# Designing a minibinder against a DUF1934 protein

The target is a DUF1934 domain-containing protein from Eubacteriales, possibly a single domain of it. Its binding site consists mostly of strands, with adjoining loops, and mixes hydrophobic and aromatic side chains with charged ones.

Target sequence: MIMDREILLGITGMQWEMMDDGEQKTEDAEAVEMLTSADYFFKNGKHYFVYDETSGSGRKIGKSKIKITGDRIVEIMKAGEMRGGLFFEKDKRTLTCYETPYGQLHFGVWTTGIDVDVKEDEILAEIRYRMEMEDKPMADCCVKIHACSKGEKSAQMVRELMEHQKQDLIKAE

Starting minibinder, 83 residues: MKELDAEEILEAARNIDDADVEEGPDRIRITVRSDDILEALRVLAELKKRLPADLSVRYAVKGPNPLFYYSPNASVSLDIKLN

A model of the two together, with the target as the first chain:
């Protein structure tokens, strides 16, 4: 695998809201896409991605780190105004506590699947999990991570994001 | 919790932009929709300060949070237990 130290990181999150009995509603998934530059390194058999996070207003909140261990474990650590970590491992349930200036957020994460595809110049990961609040299911979630060296593939990722944002503006009417 | 406290909570929630209120027999849920999760938390934390200190309250987050600091469909809810 040959990836530059400076890479483009795309993260897509999808969520299907659940009813109290654990059944999904019939609505389509809610989806969010984020694109950011990240520092990549490979150490002790693990893939690390370090990137800055901003609020919706563009204010820097802090740094975040994604760590991928083989095709089994993904960890996401936030440092800044929202502090905490997510730990994903198939069939594991973890409790997460995020600290913010306005209080603590507590939720459970039950990981139902992880797929990781390490290619020569990119890494693709998909994490499927269920969010729980006080032992009640809240949502099924899918997060897709796409890291690639800057070049043709990253330029295409930027173009695709711009196209989605353009269509969202048109649909607002 | 007194009936007047419930009405006060409902009145304060009406002043919050992009908020929904769900009133049940033993709880009130106030959901703030925002592209900025921290801003939604700030708004609900201000509301929480107006509540009696002995009320049982908790937050819930919806969306592919916490990987995203902004999301068009994210929301934060404050659950207020009335007993």
């Amino acid at each position: 695998m040959i990836m530059d130290r400076e890479i483009l990181l795309g993260i897509t999150g999808m969520q299907w809201e659940m009813m109290d009995d654990g059944e999904q509603k019939t609505e389509d998934a809610e989806a969010v896409e984020m694109l950011t530059s990240a520092d990549y390194f490979f150490k002790n058999g693990k893939h690390y991605f370090v990137y800055d996070e901003t609020s919706g207003s563009g204010r820097k909140i802090g740094k975040s780190k994604i760590k991928i261990t083989g095709d089994r474990i993904v960890e996401i650590m936030k440092a800044g105004e929202m502090r905490g970590g997510l730990f994903f491992e198939k069939d594991k349930r973890t409790l997460t506590c995020y600290e913010t200036p306005y209080g603590q957020l507590h939720f459970g994460v039950w990981t139902t699947g992880i797929d990781v595809d390490v290619k020569e110049d990119e890494i693709l990961a998909e994490i499927r999990y269920r969010m729980e609040m006080e032992d009640k299911p809240m949502a099924d979630c899918c997060v897709k991570i796409h890291a690639c060296s800057k070049g043709e593939k990253s330029a295409q990722m930027v173009r695709e994001l711009m196209e989605h944002q353009k269509q969202d503006l048109i649909k607002a009417e | 919790m007194k009936e007047l406290d419930a009405e006060e909570i409902l009145e304060a929630a009406r002043n919050i932009d992009d908020a929904d209120v769900e009133e049940g027999p033993d709880r009130i849920r106030i959901t703030v929709r925002s592209d900025d999760i921290l801003e939604a938390l700030r708004v609900l934390a201000e509301l929480k300060k107006r509540l009696p200190a002995d009320l049982s309250v908790r937050y819930a987050v919806k969306g592919p949070n916490p990987l995203f600091y902004y999301s068009p469909n994210a929301s934060v809810s404050l659950d207020i237990k009335l007993n």

All structures and outcomes here are computed predictions, untested by experiment. Each trial makes replacements in the binder and is compared with the template, the best design so far.

## Trial 1: Leu67→Asn and Asn73→His

With Leu67→Asn and Asn73→His, the design ranks about the same, and the template stays. In the binder's loop, Leu67 rests against target Ile76, Leu86 and Val143, whereas the polar asparagine meets Met34. His73 lies more fully against target Glu30, which may help offset the lost hydrophobic packing.

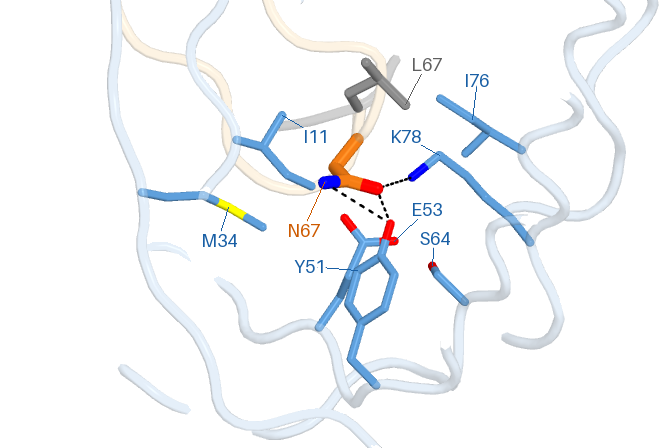
Leu67→Asn near target Met34 and Ile76, with the old side chain gray, the new one orange and target residues blue. Here and below, any dashes link polar atoms that lie close in one sampled model; the discussion ignores those that don't recur across predictions.

## Trial 2: Arg42→Lys and Lys62→His

Arg42→Lys and Lys62→His make no appreciable difference and are not kept. On the binder's helix, lysine covers target Tyr102 as arginine does. Strand residue His62 gives up the salt bridge to target Glu17, suggesting that this charge pair is dispensable here.

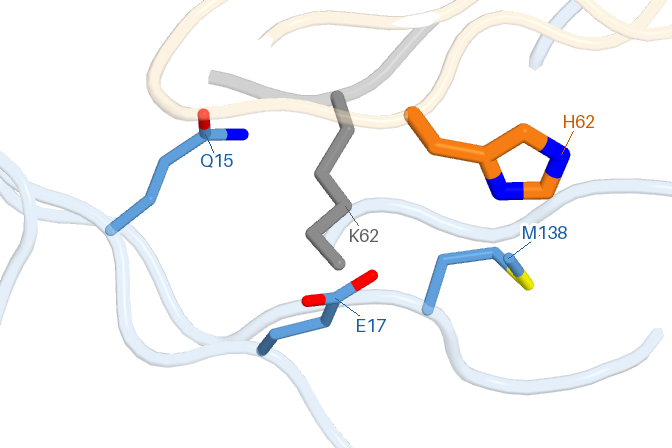
Lys62→His beside target Gln15, Glu17 and Met138.

## Trial 3: Arg58→Phe and Tyr69→Val

The calculation favors Arg58→Phe with Tyr69→Val, and this design becomes the template. Strand residue Phe58 still touches target Glu134, without the salt bridge. In the loop, the smaller Val69 releases target Glu53 and Lys78 but retains hydrophobic Ile61 and Met82. Binder Tyr59 also gains a hydrogen bond to the target's Tyr102 backbone. The binder may sit better overall, though neither replacement can be credited alone.

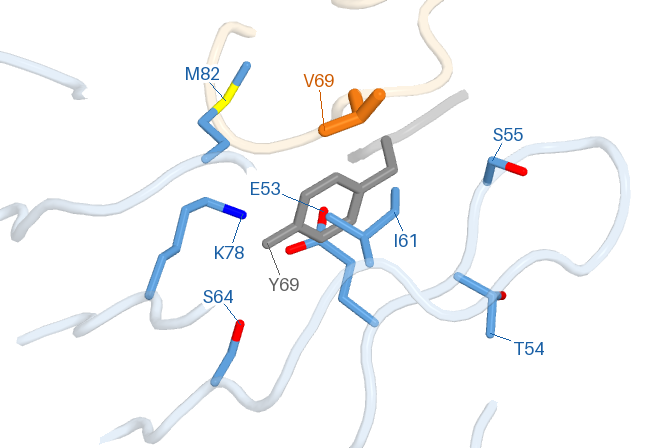
Tyr69→Val among target Glu53, Ile61, Lys78 and Met82.

## Trial 4: Leu41→Lys and Arg42→Ala

Leu41→Lys with Arg42→Ala ranks far lower and is discarded. In the template, both helix residues contact target Tyr102, and Leu41 also reaches Thr100 and Leu105. The variant cannot be placed reliably, plausibly because it puts a charge into a hydrophobic patch while uncovering the tyrosine ring.

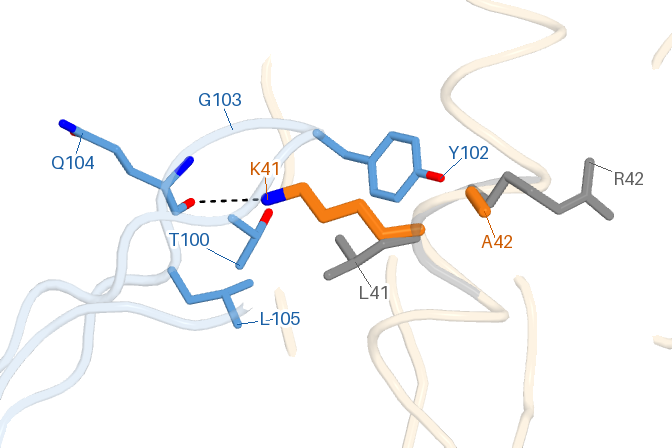
Leu41→Lys and Arg42→Ala by target Thr100, Tyr102 and Leu105.

## Trial 5: Asp79→Asn and Lys81→Arg

Together, Asp79→Asn and Lys81→Arg are predicted to stabilize the complex, and both carry forward. Binder strand residue Asp79 lies near target Glu134, so a neutral amide probably relieves repulsion. Asn79 makes no lasting contact and Arg81 only grazes that glutamate, which points to electrostatics more than packing.

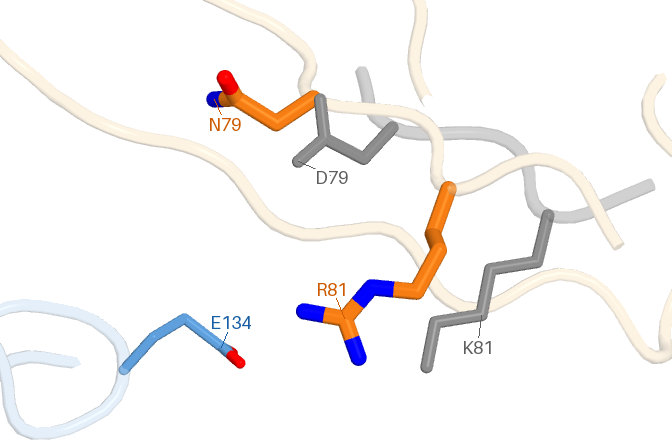
Asp79→Asn and Lys81→Arg near target Glu134.

## Trial 6: Asp36→Glu and Ala60→Glu

Asp36→Glu and Ala60→Glu leave the ranking essentially unchanged, so the template stands. The longer Glu36 hydrogen-bonds to the backbone of target Gly56, and Glu60 settles against target Met133, which alanine only brushes. Binder Lys62 loses its salt bridge to target Glu17, and the changes may cancel.

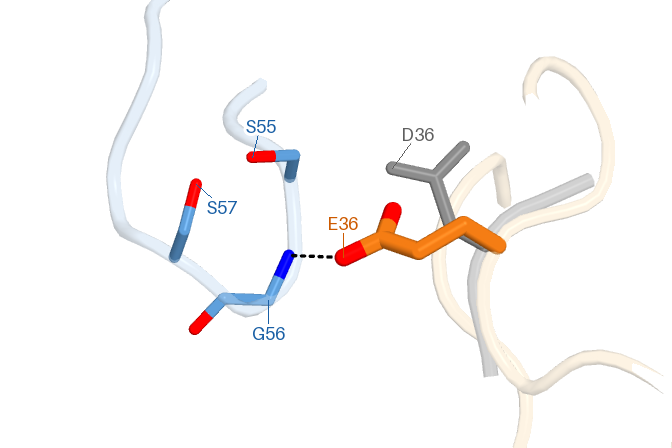
Asp36→Glu beside target Ser55, Gly56 and Ser57.

## Trial 7: Ala60→Thr and Lys62→Arg

The design with Ala60→Thr and Lys62→Arg is predicted to bind better and becomes the template. Threonine, well suited to strands, adds packing against target Met133 and Glu134. Arg62 preserves the salt bridge to target Glu17 without the lysine's close approach to the like-charged target Lys25. Binder Arg27 also pairs with target Glu134. Any of these could contribute.

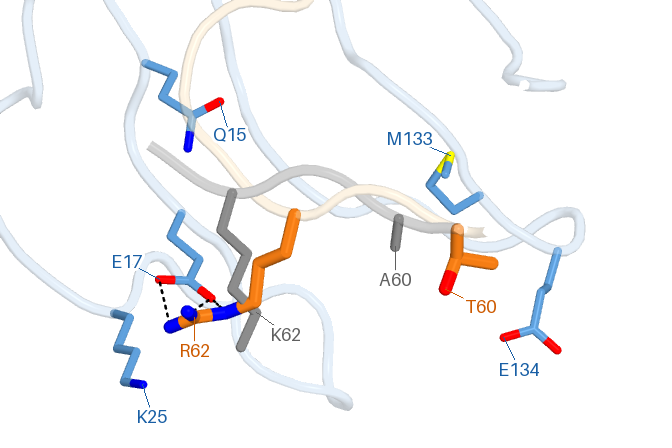
Ala60→Thr and Lys62→Arg with target Glu17, Lys25, Met133 and Glu134.

## Trial 8: Phe68→Arg and Ser71→Thr

Phe68→Arg with Ser71→Thr is disfavored by the calculation and dropped. The loop's phenylalanine covers target Ile11, Val32 and Met34, while arginine retains only Met34. Thr71 loses a glancing contact with target Val32. A charged group on this nonpolar surface is the likelier cause.

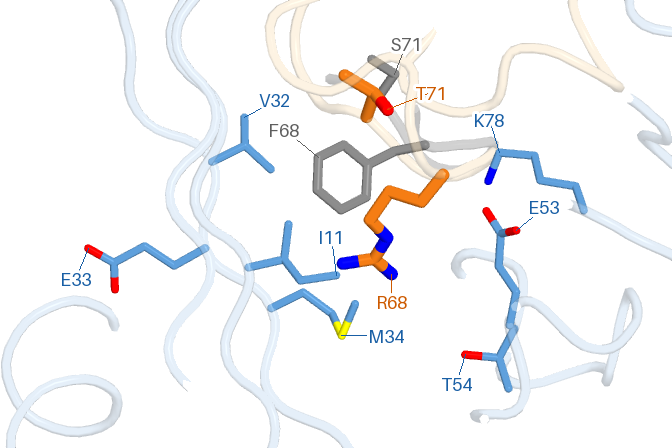
Phe68→Arg and Ser71→Thr near target Ile11, Val32 and Met34.

## Trial 9: Leu67→Val and Phe68→Arg

Combining Leu67→Val with Phe68→Arg is predicted to destabilize the complex greatly, and the template stays. Arg68 again abandons target Ile11 and Val32. Val67 keeps target Ile76 and a backbone hydrogen bond to Lys78, but falls short of Val143. Weakening neighboring hydrophobic anchors together may explain the larger penalty.

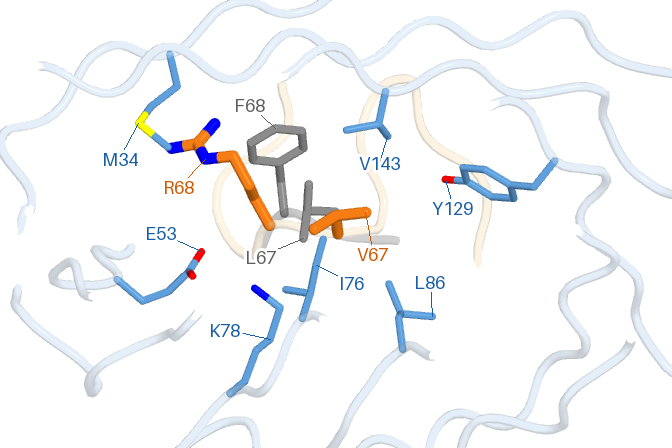
Leu67→Val and Phe68→Arg among target Met34, Ile76 and Val143.

## Trial 10: Phe68→Arg and Val69→Pro

Phe68→Arg with Val69→Pro ranks lower and is set aside. Arg68 now forms a salt bridge with target Glu53, but still misses Ile11 and Val32. Pro69 keeps target Ile61 and Met82 yet, lacking an amide hydrogen, loses the backbone hydrogen bond to Glu53. The new charge pair apparently cannot repay these losses.

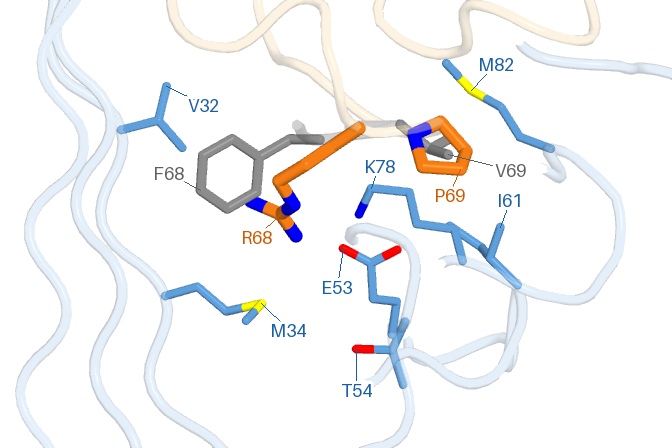
Phe68→Arg and Val69→Pro with target Met34, Glu53, Ile61 and Met82.

## Trial 11: Val61→Ala and Pro64→Met

Val61→Ala and Pro64→Met rank higher and enter the template. Ala61 still meets target Met133. Where Pro64 rests on target Val32, Met64 reaches Phe107 and Met131 and makes a backbone hydrogen bond to Gln15. Binder Arg62 gains contacts with target Met18 and Met138, and binder Pro66 with target Tyr98. A longer hydrophobic side chain on a freer backbone plausibly seats the loop better, although its effect is not isolated.

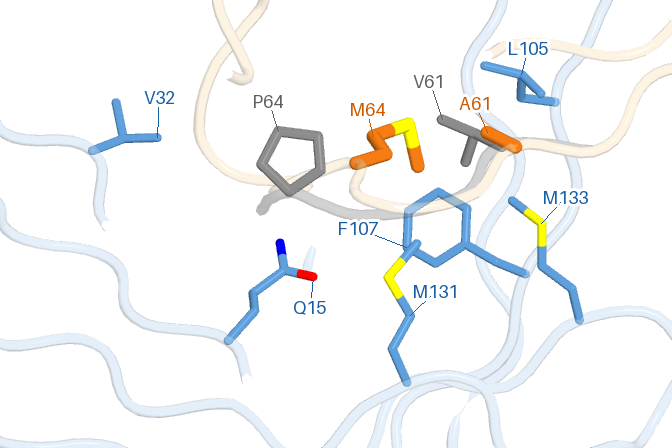
Val61→Ala and Pro64→Met near target Gln15, Phe107, Met131 and Met133.

## Trial 12: Arg27→Lys and Pro66→Val

The calculation strongly disfavors Arg27→Lys with Pro66→Val, and neither is kept. The template's Pro66 nestles among target Leu86, Tyr98, Phe107, Tyr129 and Met131, while its Arg27 pairs with target Glu134. No dependable bound arrangement emerges for the variant. Since lysine preserves the charge, losing proline's shape and rigidity is the more probable cause.

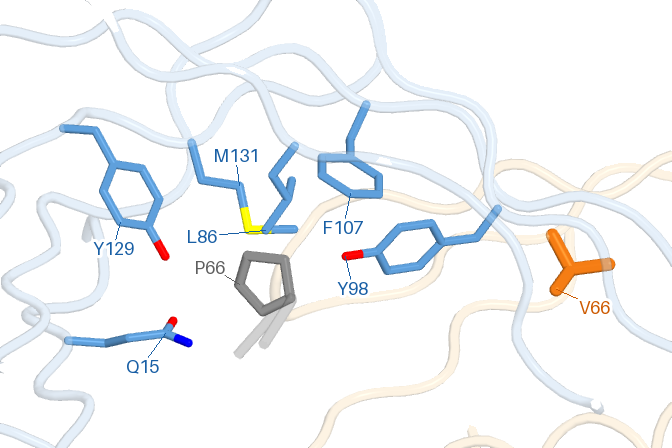
Pro66→Val, overlaid on the template's pose, among target Tyr98, Phe107 and Tyr129.

## Trial 13: Gly63→Tyr and Asn73→Lys

Gly63→Tyr with Asn73→Lys is predicted to bind about as well as the template, which remains. Tyr63 keeps the backbone hydrogen bond to target Glu17 and adds packing against Glu17 and Glu30. Lys73 exchanges a hydrogen bond to target Glu30 for a salt bridge. The contacts do not explain why nothing is gained.

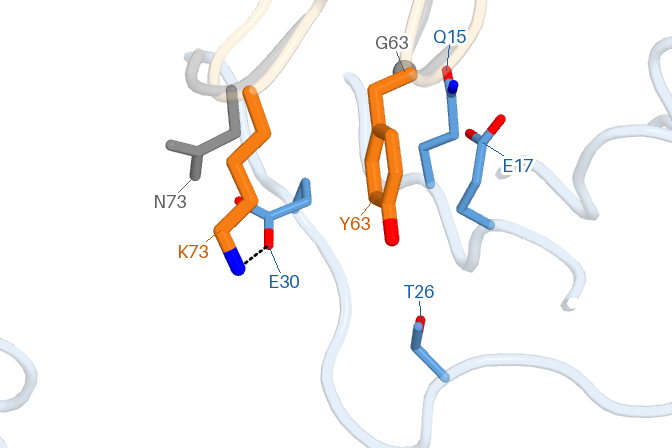
Gly63→Tyr and Asn73→Lys beside target Glu17 and Glu30.

## Trial 14: Arg42→Tyr and Tyr59→Ile

With Arg42→Tyr and Tyr59→Ile, the design is predicted to bind worse and is not retained. Tyr42 still lies against target Tyr102. Ile59 trades contact with target Gly103 for Leu105 and lacks the hydrogen bond to the Tyr102 backbone. That missing bond may matter, though a cost at binder position 42 remains possible.

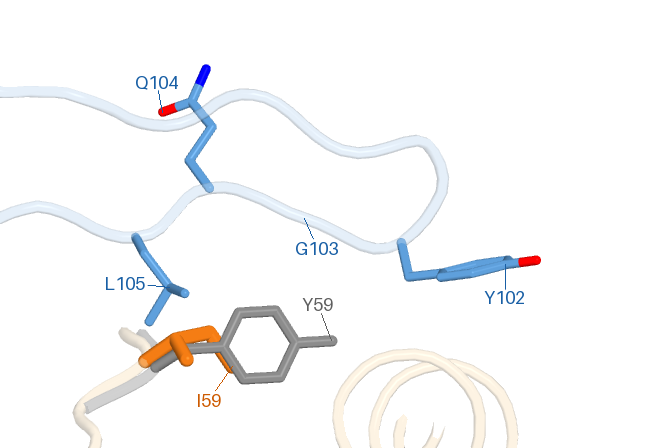
Tyr59→Ile by target Tyr102, Gly103 and Leu105.

## Trial 15: Phe68→Ile and Asn73→Tyr

The calculation is indifferent to Phe68→Ile with Asn73→Tyr, leaving the template in place. Ile68 holds target Ile11, Val32 and Met34 and adds Glu33. Tyr73 swaps a hydrogen bond for packing along target Glu30, Ala31 and Val32. Binder position 68 therefore seems to need hydrophobic bulk more than aromaticity.

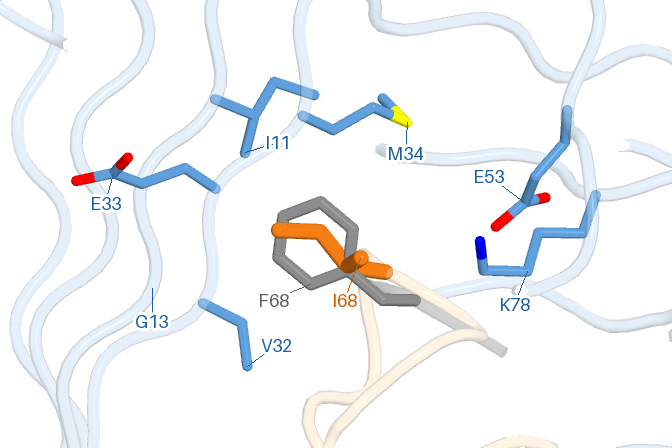
Phe68→Ile against target Ile11, Val32 and Met34.

## Trial 16: Asp36→Arg and Thr60→Val

Asp36→Arg with Thr60→Val ranks far lower and is rejected. Arg36 loses the aspartate's packing and hydrogen bond at target Gly56. Val60, lacking a hydroxyl, keeps target Met133 but trades Glu134 for Met138. The binder shifts, and its Arg27 separates from target Glu134. Either replacement could trigger this movement.

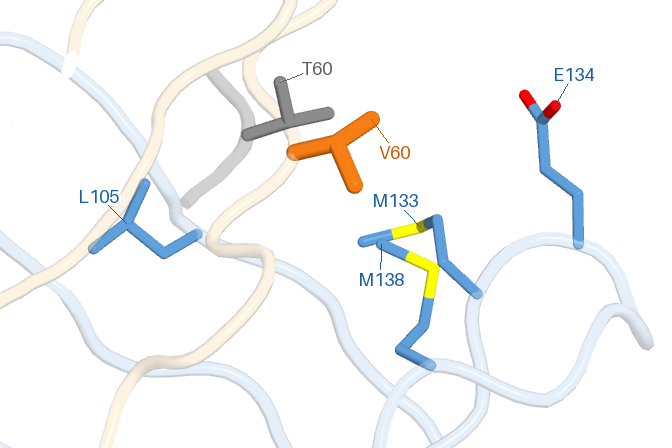
Thr60→Val near target Met133, Glu134 and Met138.

## Trial 17: Asn65→Ser and Val69→Gly

Asn65→Ser with Val69→Gly ranks level with the template and is not adopted. Binder position 65 only skims the target in either form. Gly69 sheds packing against target Ser55, Ile61 and Met82, but keeps the backbone hydrogen bond to Glu53 and adds one to Gly56, perhaps in compensation.

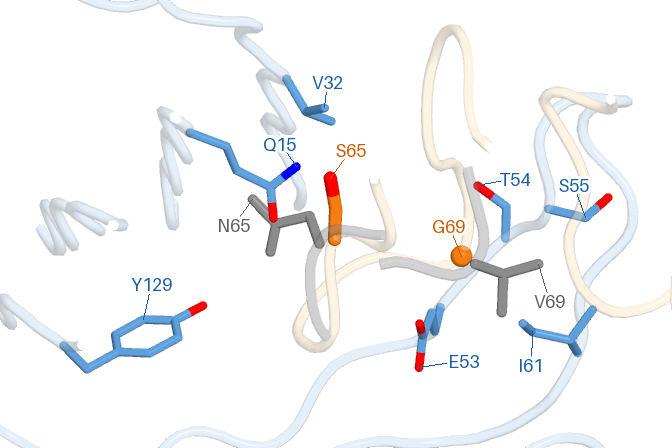
Asn65→Ser and Val69→Gly with target Gln15, Val32, Glu53 and Ile61.

## The resulting design

The best design is the template from trial 11, which ranks far higher than the start and has a confidently predicted interface. It carries Arg58→Phe, Ala60→Thr, Val61→Ala, Lys62→Arg, Pro64→Met, Tyr69→Val, Asp79→Asn and Lys81→Arg.

Final sequence: MKELDAEEILEAARNIDDADVEEGPDRIRITVRSDDILEALRVLAELKKRLPADLSVFYTARGMNPLFVYSPNASVSLNIRLN

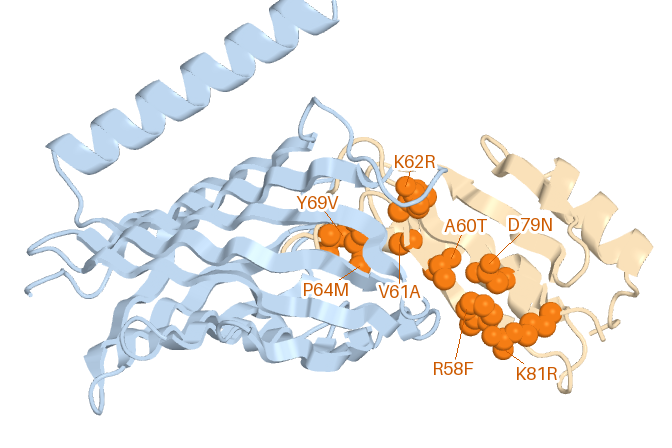
The final complex, with the target pale blue, the binder pale orange and side chains that differ from the start as orange spheres.

## What this target wants from a binder

Because the replacements come in pairs, preferences at single positions are inferences. The predictions favor a hydrophobic binder loop against the target's strands: Met64 reaching target Phe107 and Met131, Pro66 in the aromatic pocket, Leu67 toward target Ile76 and Val143, and Phe68 or Ile68 over target Ile11, Val32 and Met34. Binder position 69 can be small, preferably with a backbone able to hydrogen-bond to target Glu53.

Around target Tyr102, they favor binder Leu41, arginine or lysine at 42, and a hydrogen-bonding Tyr59. Near target Glu134, they favor binder Arg27, Thr60 and neutral Asn79 with Arg81. Binder Arg62 suits target Glu17, and either acidic residue at binder position 36 suits the target's Gly56 backbone.

The changes to avoid are those found in disfavored designs, chiefly positive charge at binder positions 36, 41 or 68 and loss of Pro66 or Tyr59. Extra contacts around target Glu30 bring no predicted benefit.